User: The target is flagella synthesis protein FlgN from Salmonella typhimurium.

Target sequence: MTRLSEILDQMTTVLNDLKTVMDAEQQQLSVGQINGSQLQRITEEKSSLLATLDYLEQQRRLEQNAQRSANDDIAERWQAITEKTQHLRDLNQHNGWLLEGQIERNQQALEVLKPHQEPTLYGADGQTSVSHRGGKKISI

Starting minibinder: SAEEADREYLRILEELATAPIEEFDYAAAAERVRSAPLTPEQREDLEFFVEPYRSHAEAERFIRRLQ

A model of the two together, with the target as the first chain:
């Protein structure tokens, strides 16, 4: 197995892992009350996988410059990588839209943070939260 | 000091709450939260809000480089 072929296999494995983590991220962002500890673990894993992919892409470019002959197996593996990357772009776009929704909730929470205002016990909403890590209800 | 921590906390929270996602430098904000004079609870709270946006931007940069 050539060095370039090994690099492409490693990239494919990492891309599959990244999709799994980004699917988990989407699930966390889609619930009504986000688990902050779990989301933090997800973003740490994403960063590790992205660093690995960046390294592998740099190694791929070096190996591709050293190899000049076309190879159907290499082209097929690269096509699969390109398709996976496109799916990750769509997934990241969806996660970005979910994050934009969190910004709007933060703005609404900040507007209710008046001096000396505290959440009351007479709330009709059972999901009223004072946690900085969770829901987007009023916090002080 | 505790007063400096409270000011820094509220300033970062307000910046996060009012910034457009595509114009805010979340990587710089994440570094600021890691290094600022915040209480551990304040830091953990702000990391909860900042890191997902930084992580999203990081993924977008890699995907653009590959395409």
């Amino acid at each position: 197995m050539t060095r370039l072929s090994e690099i492409l296999d490693q990239m494919t494995t990492v891309l599959n892992d990244l999709k799994t983590v980004m699917d988990a991220e989407q699930q966390q962002l889609s619930v009504g009350q986000i688990n902050g500890s779990q989301l933090q673990r997800i973003t740490e894993e994403k960063s590790s996988l992205l660093a690995t992919l960046d390294y592998l892409e740099q190694q791929r470019r070096l190996e591709q410059n050293a190899q000049r002959s076309a190879n159907d197996d290499i082209a097929e593996r690269w096509q699969a990588i390109t398709e996976k990357t496109q799916h990750l772009r769509d997934l990241n776009q969806h996660n970005g839209w979910l994050l934009e929704g969190q910004i709007e909730r933060n703005q609404q929470a900040l507007e209710v943070l008046k001096p000396h205002q505290e959440p009351t016990l007479y709330g009709a909403d059972g999901q009223t939260s004072v946690s900085h890590r969770g829901g987007k209800k009023i916090s002080i | 000091s505790a007063e400096e921590a409270d000011r820094e906390y509220l300033r970062i929270l307000e910046e996060l709450a009012t910034a457009p996602i595509e114009e805010f430098d979340y990587a710089a904000a994440a570094e600021r939260v890691r290094s600022a004079p915040l209480t551990p609870e304040q830091r953990e709270d702000l990391e909860f809000f900042v890191e997902p946006y930084r992580s999203h931007a990081e993924a977008e940069r890699f995907i653009r480089r590959l395409q």

All structures and binding effects here are computed, not measured. What happens in the first step, with the binder substitutions F48H and F49V?

Expert: The pair is predicted to impair binding severely. In the binder's third helix, F48 lies against target I34 and G36, and F49 against target N106. The variant cannot be placed reliably, so the loss of hydrophobic surface is only a possible cause. The starting sequence remains the working design.

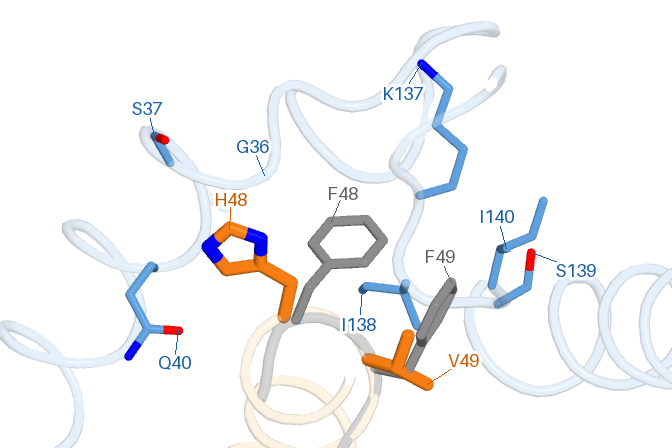
F48H and F49V, with old side chains gray, new ones orange and target residues, including G36, S37 and Q40, blue. These views use one predicted model apiece and draw its polar contacts as dashes; the discussion ignores those that don't recur across predictions.

User: What about D45I with Y53F?

Expert: Predicted binding is essentially unchanged, so neither is kept. D45 has no steady partner, whereas I45 reaches target Q107 and L110. F53 gives up tyrosine's hydrogen bond to the target L99 backbone but stays against L99 and I103 and adds E100. The binder shifts, separating its L13 and E14 from target L110.

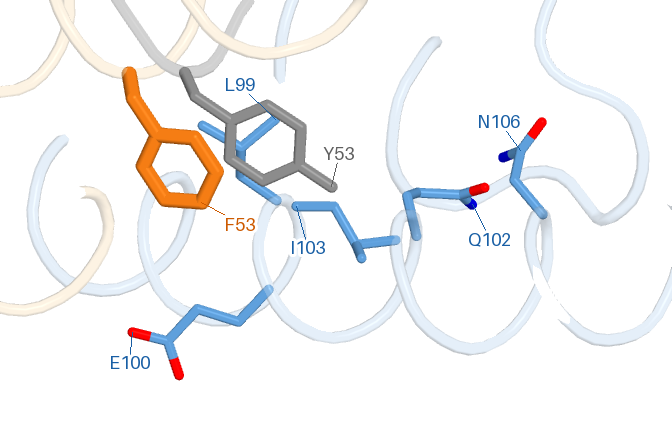
Y53F beside target L99, E100 and I103.

User: How do E14V and F48I fare?

Expert: They are predicted to impair binding and are dropped. E14, in the first helix, originally touches target L110, while F48 covers target I34 and G36. No dependable arrangement emerges for the variant, and neither substitution can be blamed alone.

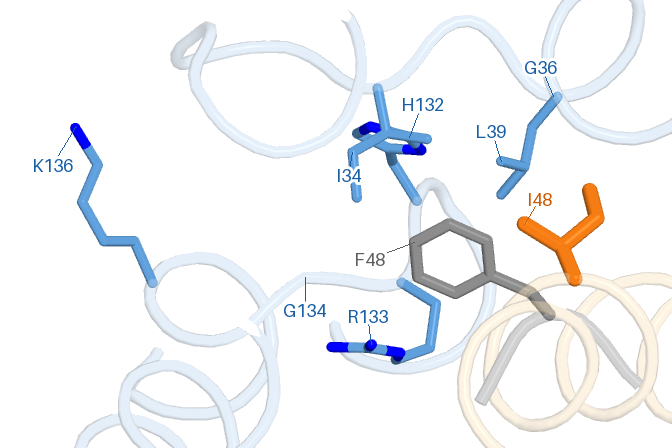
F48I with target I34, G36 and L39.

User: And F48Y with S55W?

Expert: This step leaves predicted binding about level and is not adopted. Y48 keeps target G36 and trades I34 for Q40. S55 touches target T43 and hydrogen-bonds to K46; the much larger W55 spreads over target L18, M22, K46, S47 and L50. The binder moves and its first helix changes partners, which may offset the added surface.

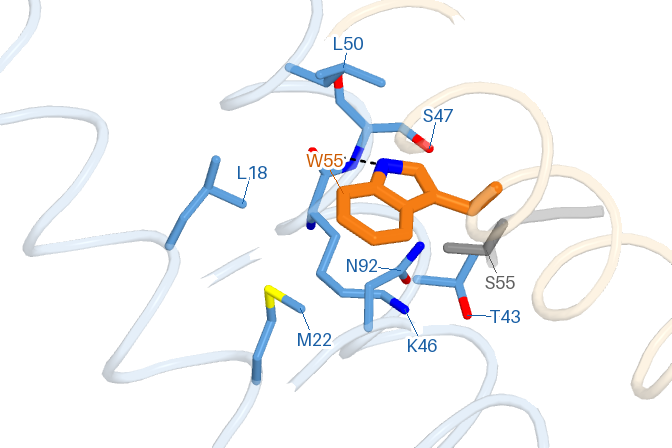
S55W among target L18, M22, K46 and L50.

User: What do F48W and F62D do?

Expert: They are predicted to impair binding, though with some doubt, and the working design stands. W48 meets target N35, G36 and L39 in a shifted complex. Farther along the third helix, F62 rests on target L50, L53 and D54. Aspartate loses that packing and puts a negative charge near D54, a plausible penalty.

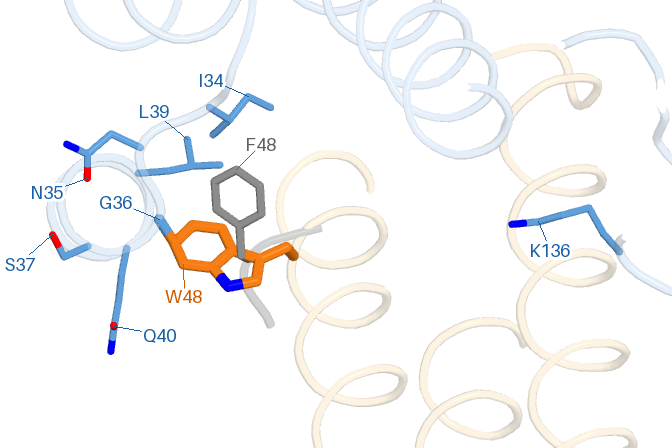
F48W near target N35, G36 and L39.

User: What follows from P52A with Y53F?

Expert: Together they are predicted to improve binding, and both enter the working design. P52 touches target L39, whereas A52 meets target L99, and F53 covers target L99, E100 and I103 without tyrosine's hydrogen bond. Alanine suits a helix better than proline and may help seat this segment, though its effect is not isolated. The binder also shifts, bringing its D6, Y9 and L10 to target L110, N106 and Q107, respectively.

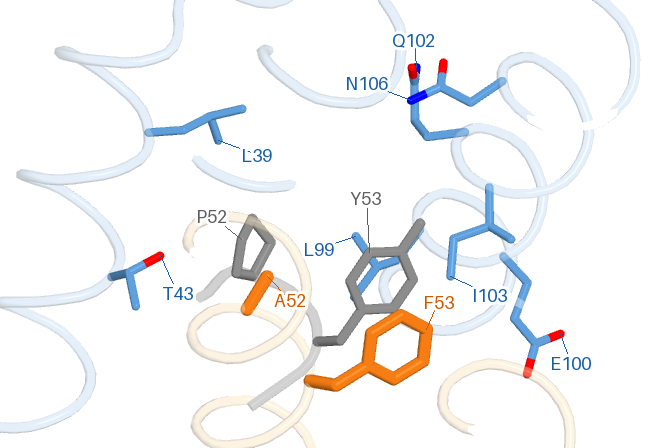
P52A and Y53F with target L39, L99 and I103.

User: How about F49W, A59E and E60Y?

Expert: Modelled binding hardly changes, and none is retained. Compared with F49, W49 gains target I34 but loses Q102 and N106. A59 touches only target L50; E59 adds a salt bridge to target K46 and a hydrogen bond to N92, yet approaches the like-charged E25. Y60 loses glutamate's hydrogen bond to target N92. These gains and losses may cancel.

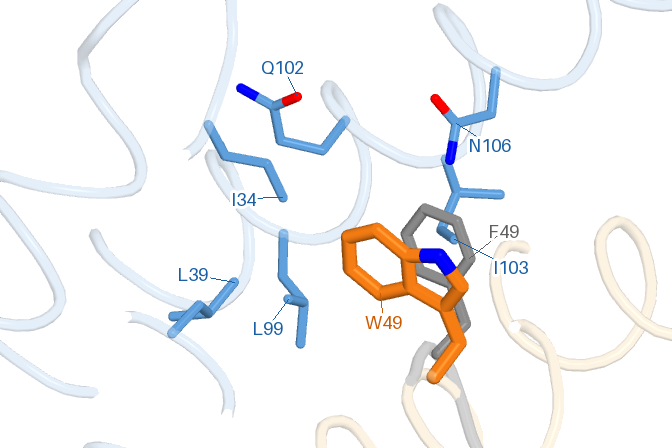
F49W among target I34, L99 and I103.

User: What is the effect of D25S and A52K?

Expert: They are predicted to impair binding greatly and are discarded. D25 sits in a loop without a steady target partner, while A52 lies against target L99. A long, charged lysine may fit poorly there, but no trustworthy complex is available to confirm it.

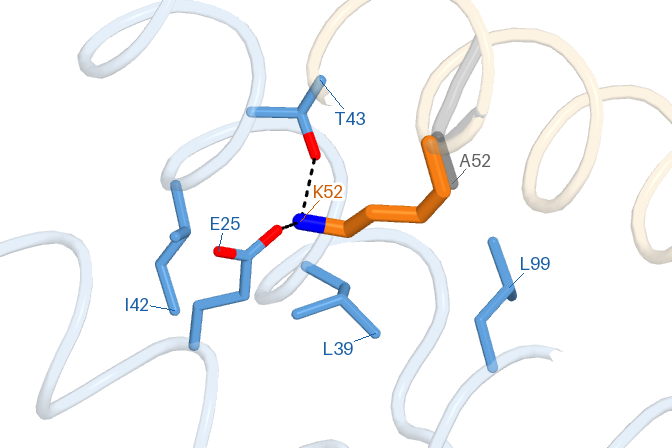
A52K with target E25, L39 and L99.

User: And L16I with F49G?

Expert: This combination is predicted to impair binding, so it is set aside. L16 only grazes target I103, and I16 has no lasting contact. F49 spans target L99, Q102, I103 and N106, all of which glycine loses. Removing that ring, and perhaps loosening the helix, could explain the decline.

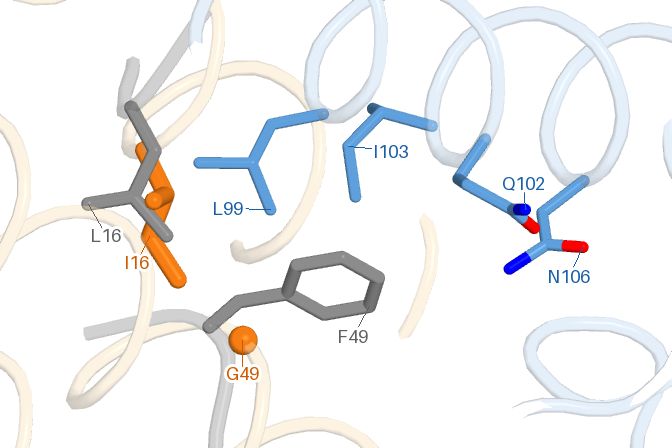
F49G and L16I with target L99, Q102, I103 and N106.

User: What about A17R, F53L and H56P?

Expert: Binding is predicted to be severely impaired, and the working design stays. Beforehand, A17 touches target I103, F53 covers target L99, E100 and I103, and H56 hydrogen-bonds to target N92. The variant has no reliable placement. Proline could disrupt the third helix, but the other substitutions may contribute.

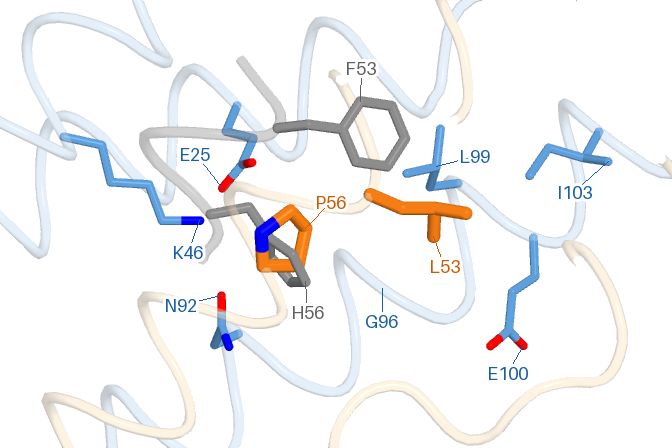
H56P and F53L near target N92, G96, L99 and I103.

User: How do L10W, S55E and Q67Y turn out?

Expert: These are predicted to impair binding sharply and are not kept. L10 lies against target Q107 and L110, S55 hydrogen-bonds to target K46, and terminal Q67 skims target Q86 and R89. Without a credible model of the new complex, the contacts do not reveal the cause.

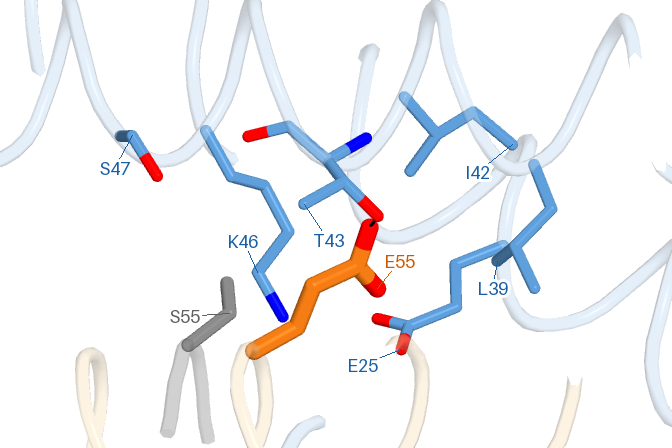
S55E beside target T43, K46 and S47.

User: What comes of L10Q, A59N and E60Y?

Expert: The trio is predicted to impair binding greatly and is rejected. Q10 exchanges leucine's contact with target L110 for hydrogen bonds to Q107 and E111. N59 gains a hydrogen bond to target N92, while Y60 loses one and meets target I138 as the binder shifts. These contacts do not readily explain so large a decline.

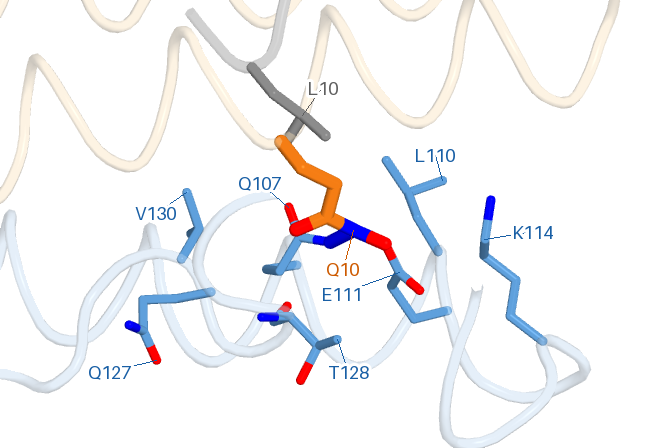
L10Q with target Q107, L110 and E111.

User: And L13V, H56L and L66F?

Expert: No appreciable change in binding is predicted, so none carries forward. V13 keeps leucine's partners, target I103 and Q107. L56 retains a backbone hydrogen bond to target N92 but replaces histidine's side-chain bonds with packing against target N95 and L99. F66 adds target M11 and L53 to E57, W78 and T85, without evident net benefit.

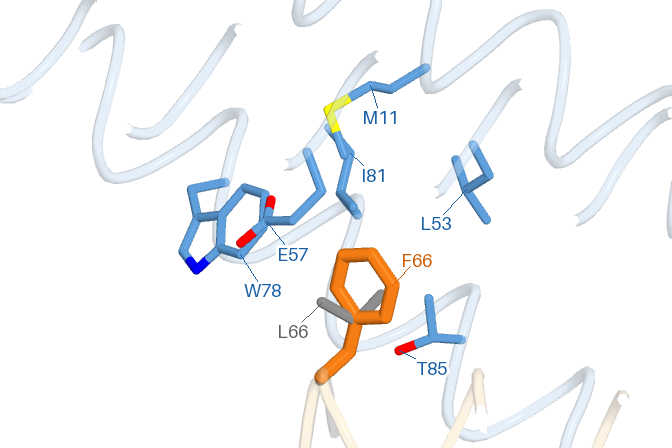
L66F among target M11, L53, W78 and T85.

User: What happens with A52Y and E58L?

Expert: The step is predicted to impair binding and is dropped. Y52 keeps alanine's contact with target L99 and hydrogen-bonds to E25, while L58 only brushes target L50, where glutamate rested. The binder shifts, possibly to accommodate the bulky ring at position 52.

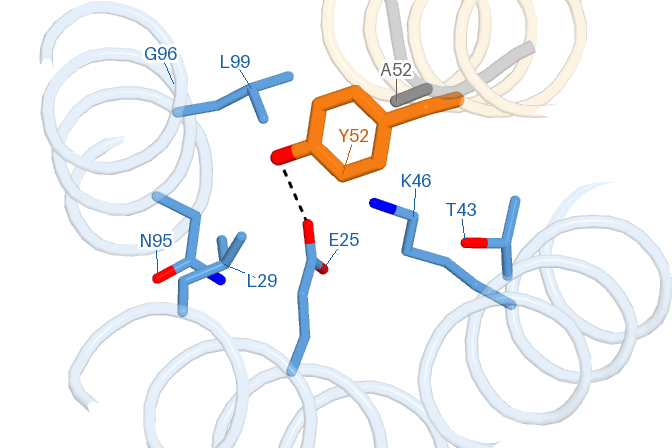
A52Y with target E25 and L99.

User: How about L16W with D45L?

Expert: Impaired binding is predicted, leaving the working design as it is. W16 meets target I103 more fully than leucine does, but L45 cannot reproduce aspartate's hydrogen bond to target N106. The binder moves and its Y9 also loses a hydrogen bond to that asparagine, so polar losses may outweigh the added packing.

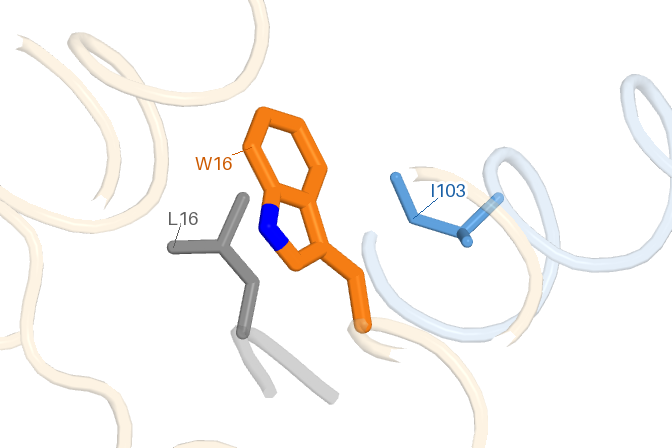
L16W beside target I103.

User: What do F48I, S55Q and R65H give?

Expert: They are predicted to improve binding slightly, and all three join the working design. I48 adds target G36 to phenylalanine's L39 contact. Q55 preserves serine's hydrogen bond to target K46 and reaches T43. H65 loses arginine's salt bridge to target D54 and only grazes R61. The binder also shifts, and this step alone cannot apportion credit.

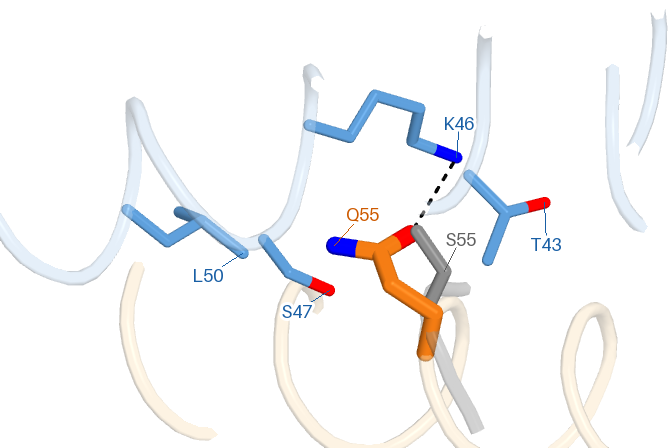
S55Q near target T43 and K46.

User: And Q55S with H65R?

Expert: These reversions are predicted to improve binding, and both are kept. S55 leaves target T43 but still hydrogen-bonds to K46. R65 restores the salt bridge to target D54, a plausible source of the gain, and its backbone hydrogen-bonds to target R61. Only F48I now separates the working design from the P52A and Y53F variant, so isoleucine is predicted to help in this background.

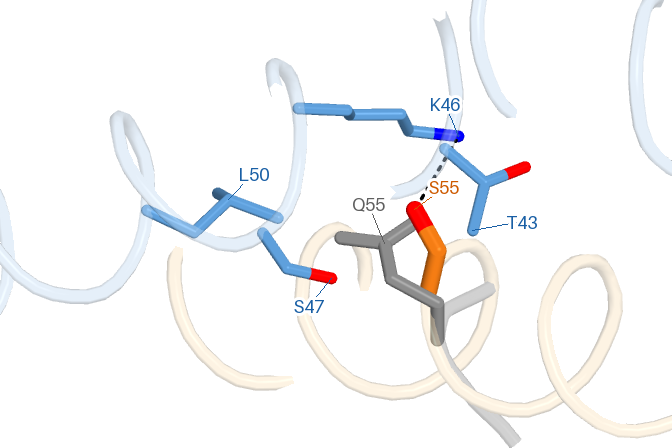
Q55S near target T43 and K46.

User: What about L46A and I48E?

Expert: Predicted binding stays about the same, and neither is adopted. Binder position 46 has no steady target contact with either side chain. E48 keeps target G36 but loses L39, suggesting that this position can tolerate a charged residue.

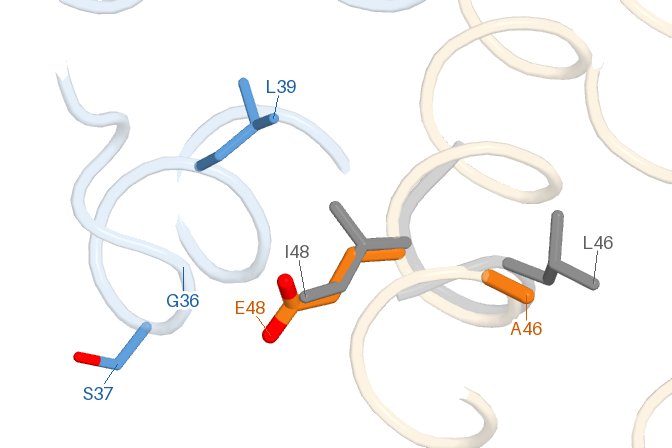
I48E and L46A with target G36, S37 and L39.

User: Which design is best overall, and what does this target want from a binder?

Expert: The best design carries F48I, P52A and Y53F, which together are predicted to improve binding greatly over the start.

Final sequence: SAEEADREYLRILEELATAPIEEFDYAAAAERVRSAPLTPEQREDLEIFVEAFRSHAEAERFIRRLQ

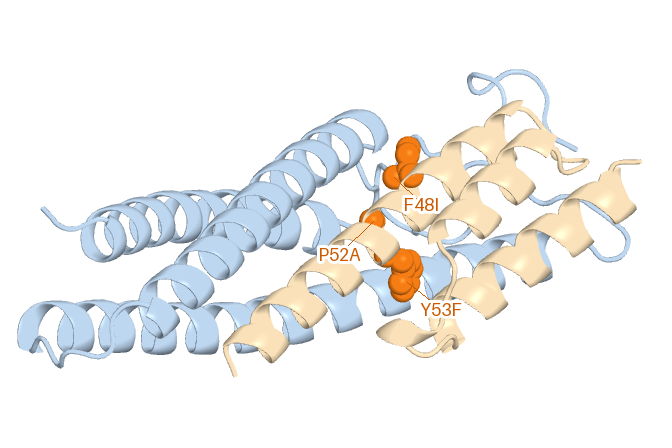
The whole final complex, with the target pale blue, the binder pale orange and side chains that differ from the start as orange spheres.

The predictions favor an interface carried mainly by the binder's third helix. Aromatic F49 and F53 and small A52 cover the target patch around L99 and I103. Hydrophobic F62, I63 and L66 meet target L50, L53, L88 and W78. Isoleucine is preferred to phenylalanine at binder position 48 once A52 and F53 are present. From the first helix, L10 and L13 cover target I103, Q107 and L110.

The favored polar partners are binder Y9 and D45 for target N106, binder S55 for target K46, binder H56 for target N92, and positively charged binder R65 for target D54.

Although the evidence comes from combined substitutions, the predictions argue against removing the ring at binder position 49, placing lysine or tyrosine at 52, introducing proline at 56 and, less certainly, putting an acid at 62. They favor preserving the hydrophobic packing and its neighboring polar bonds over simply adding larger side chains.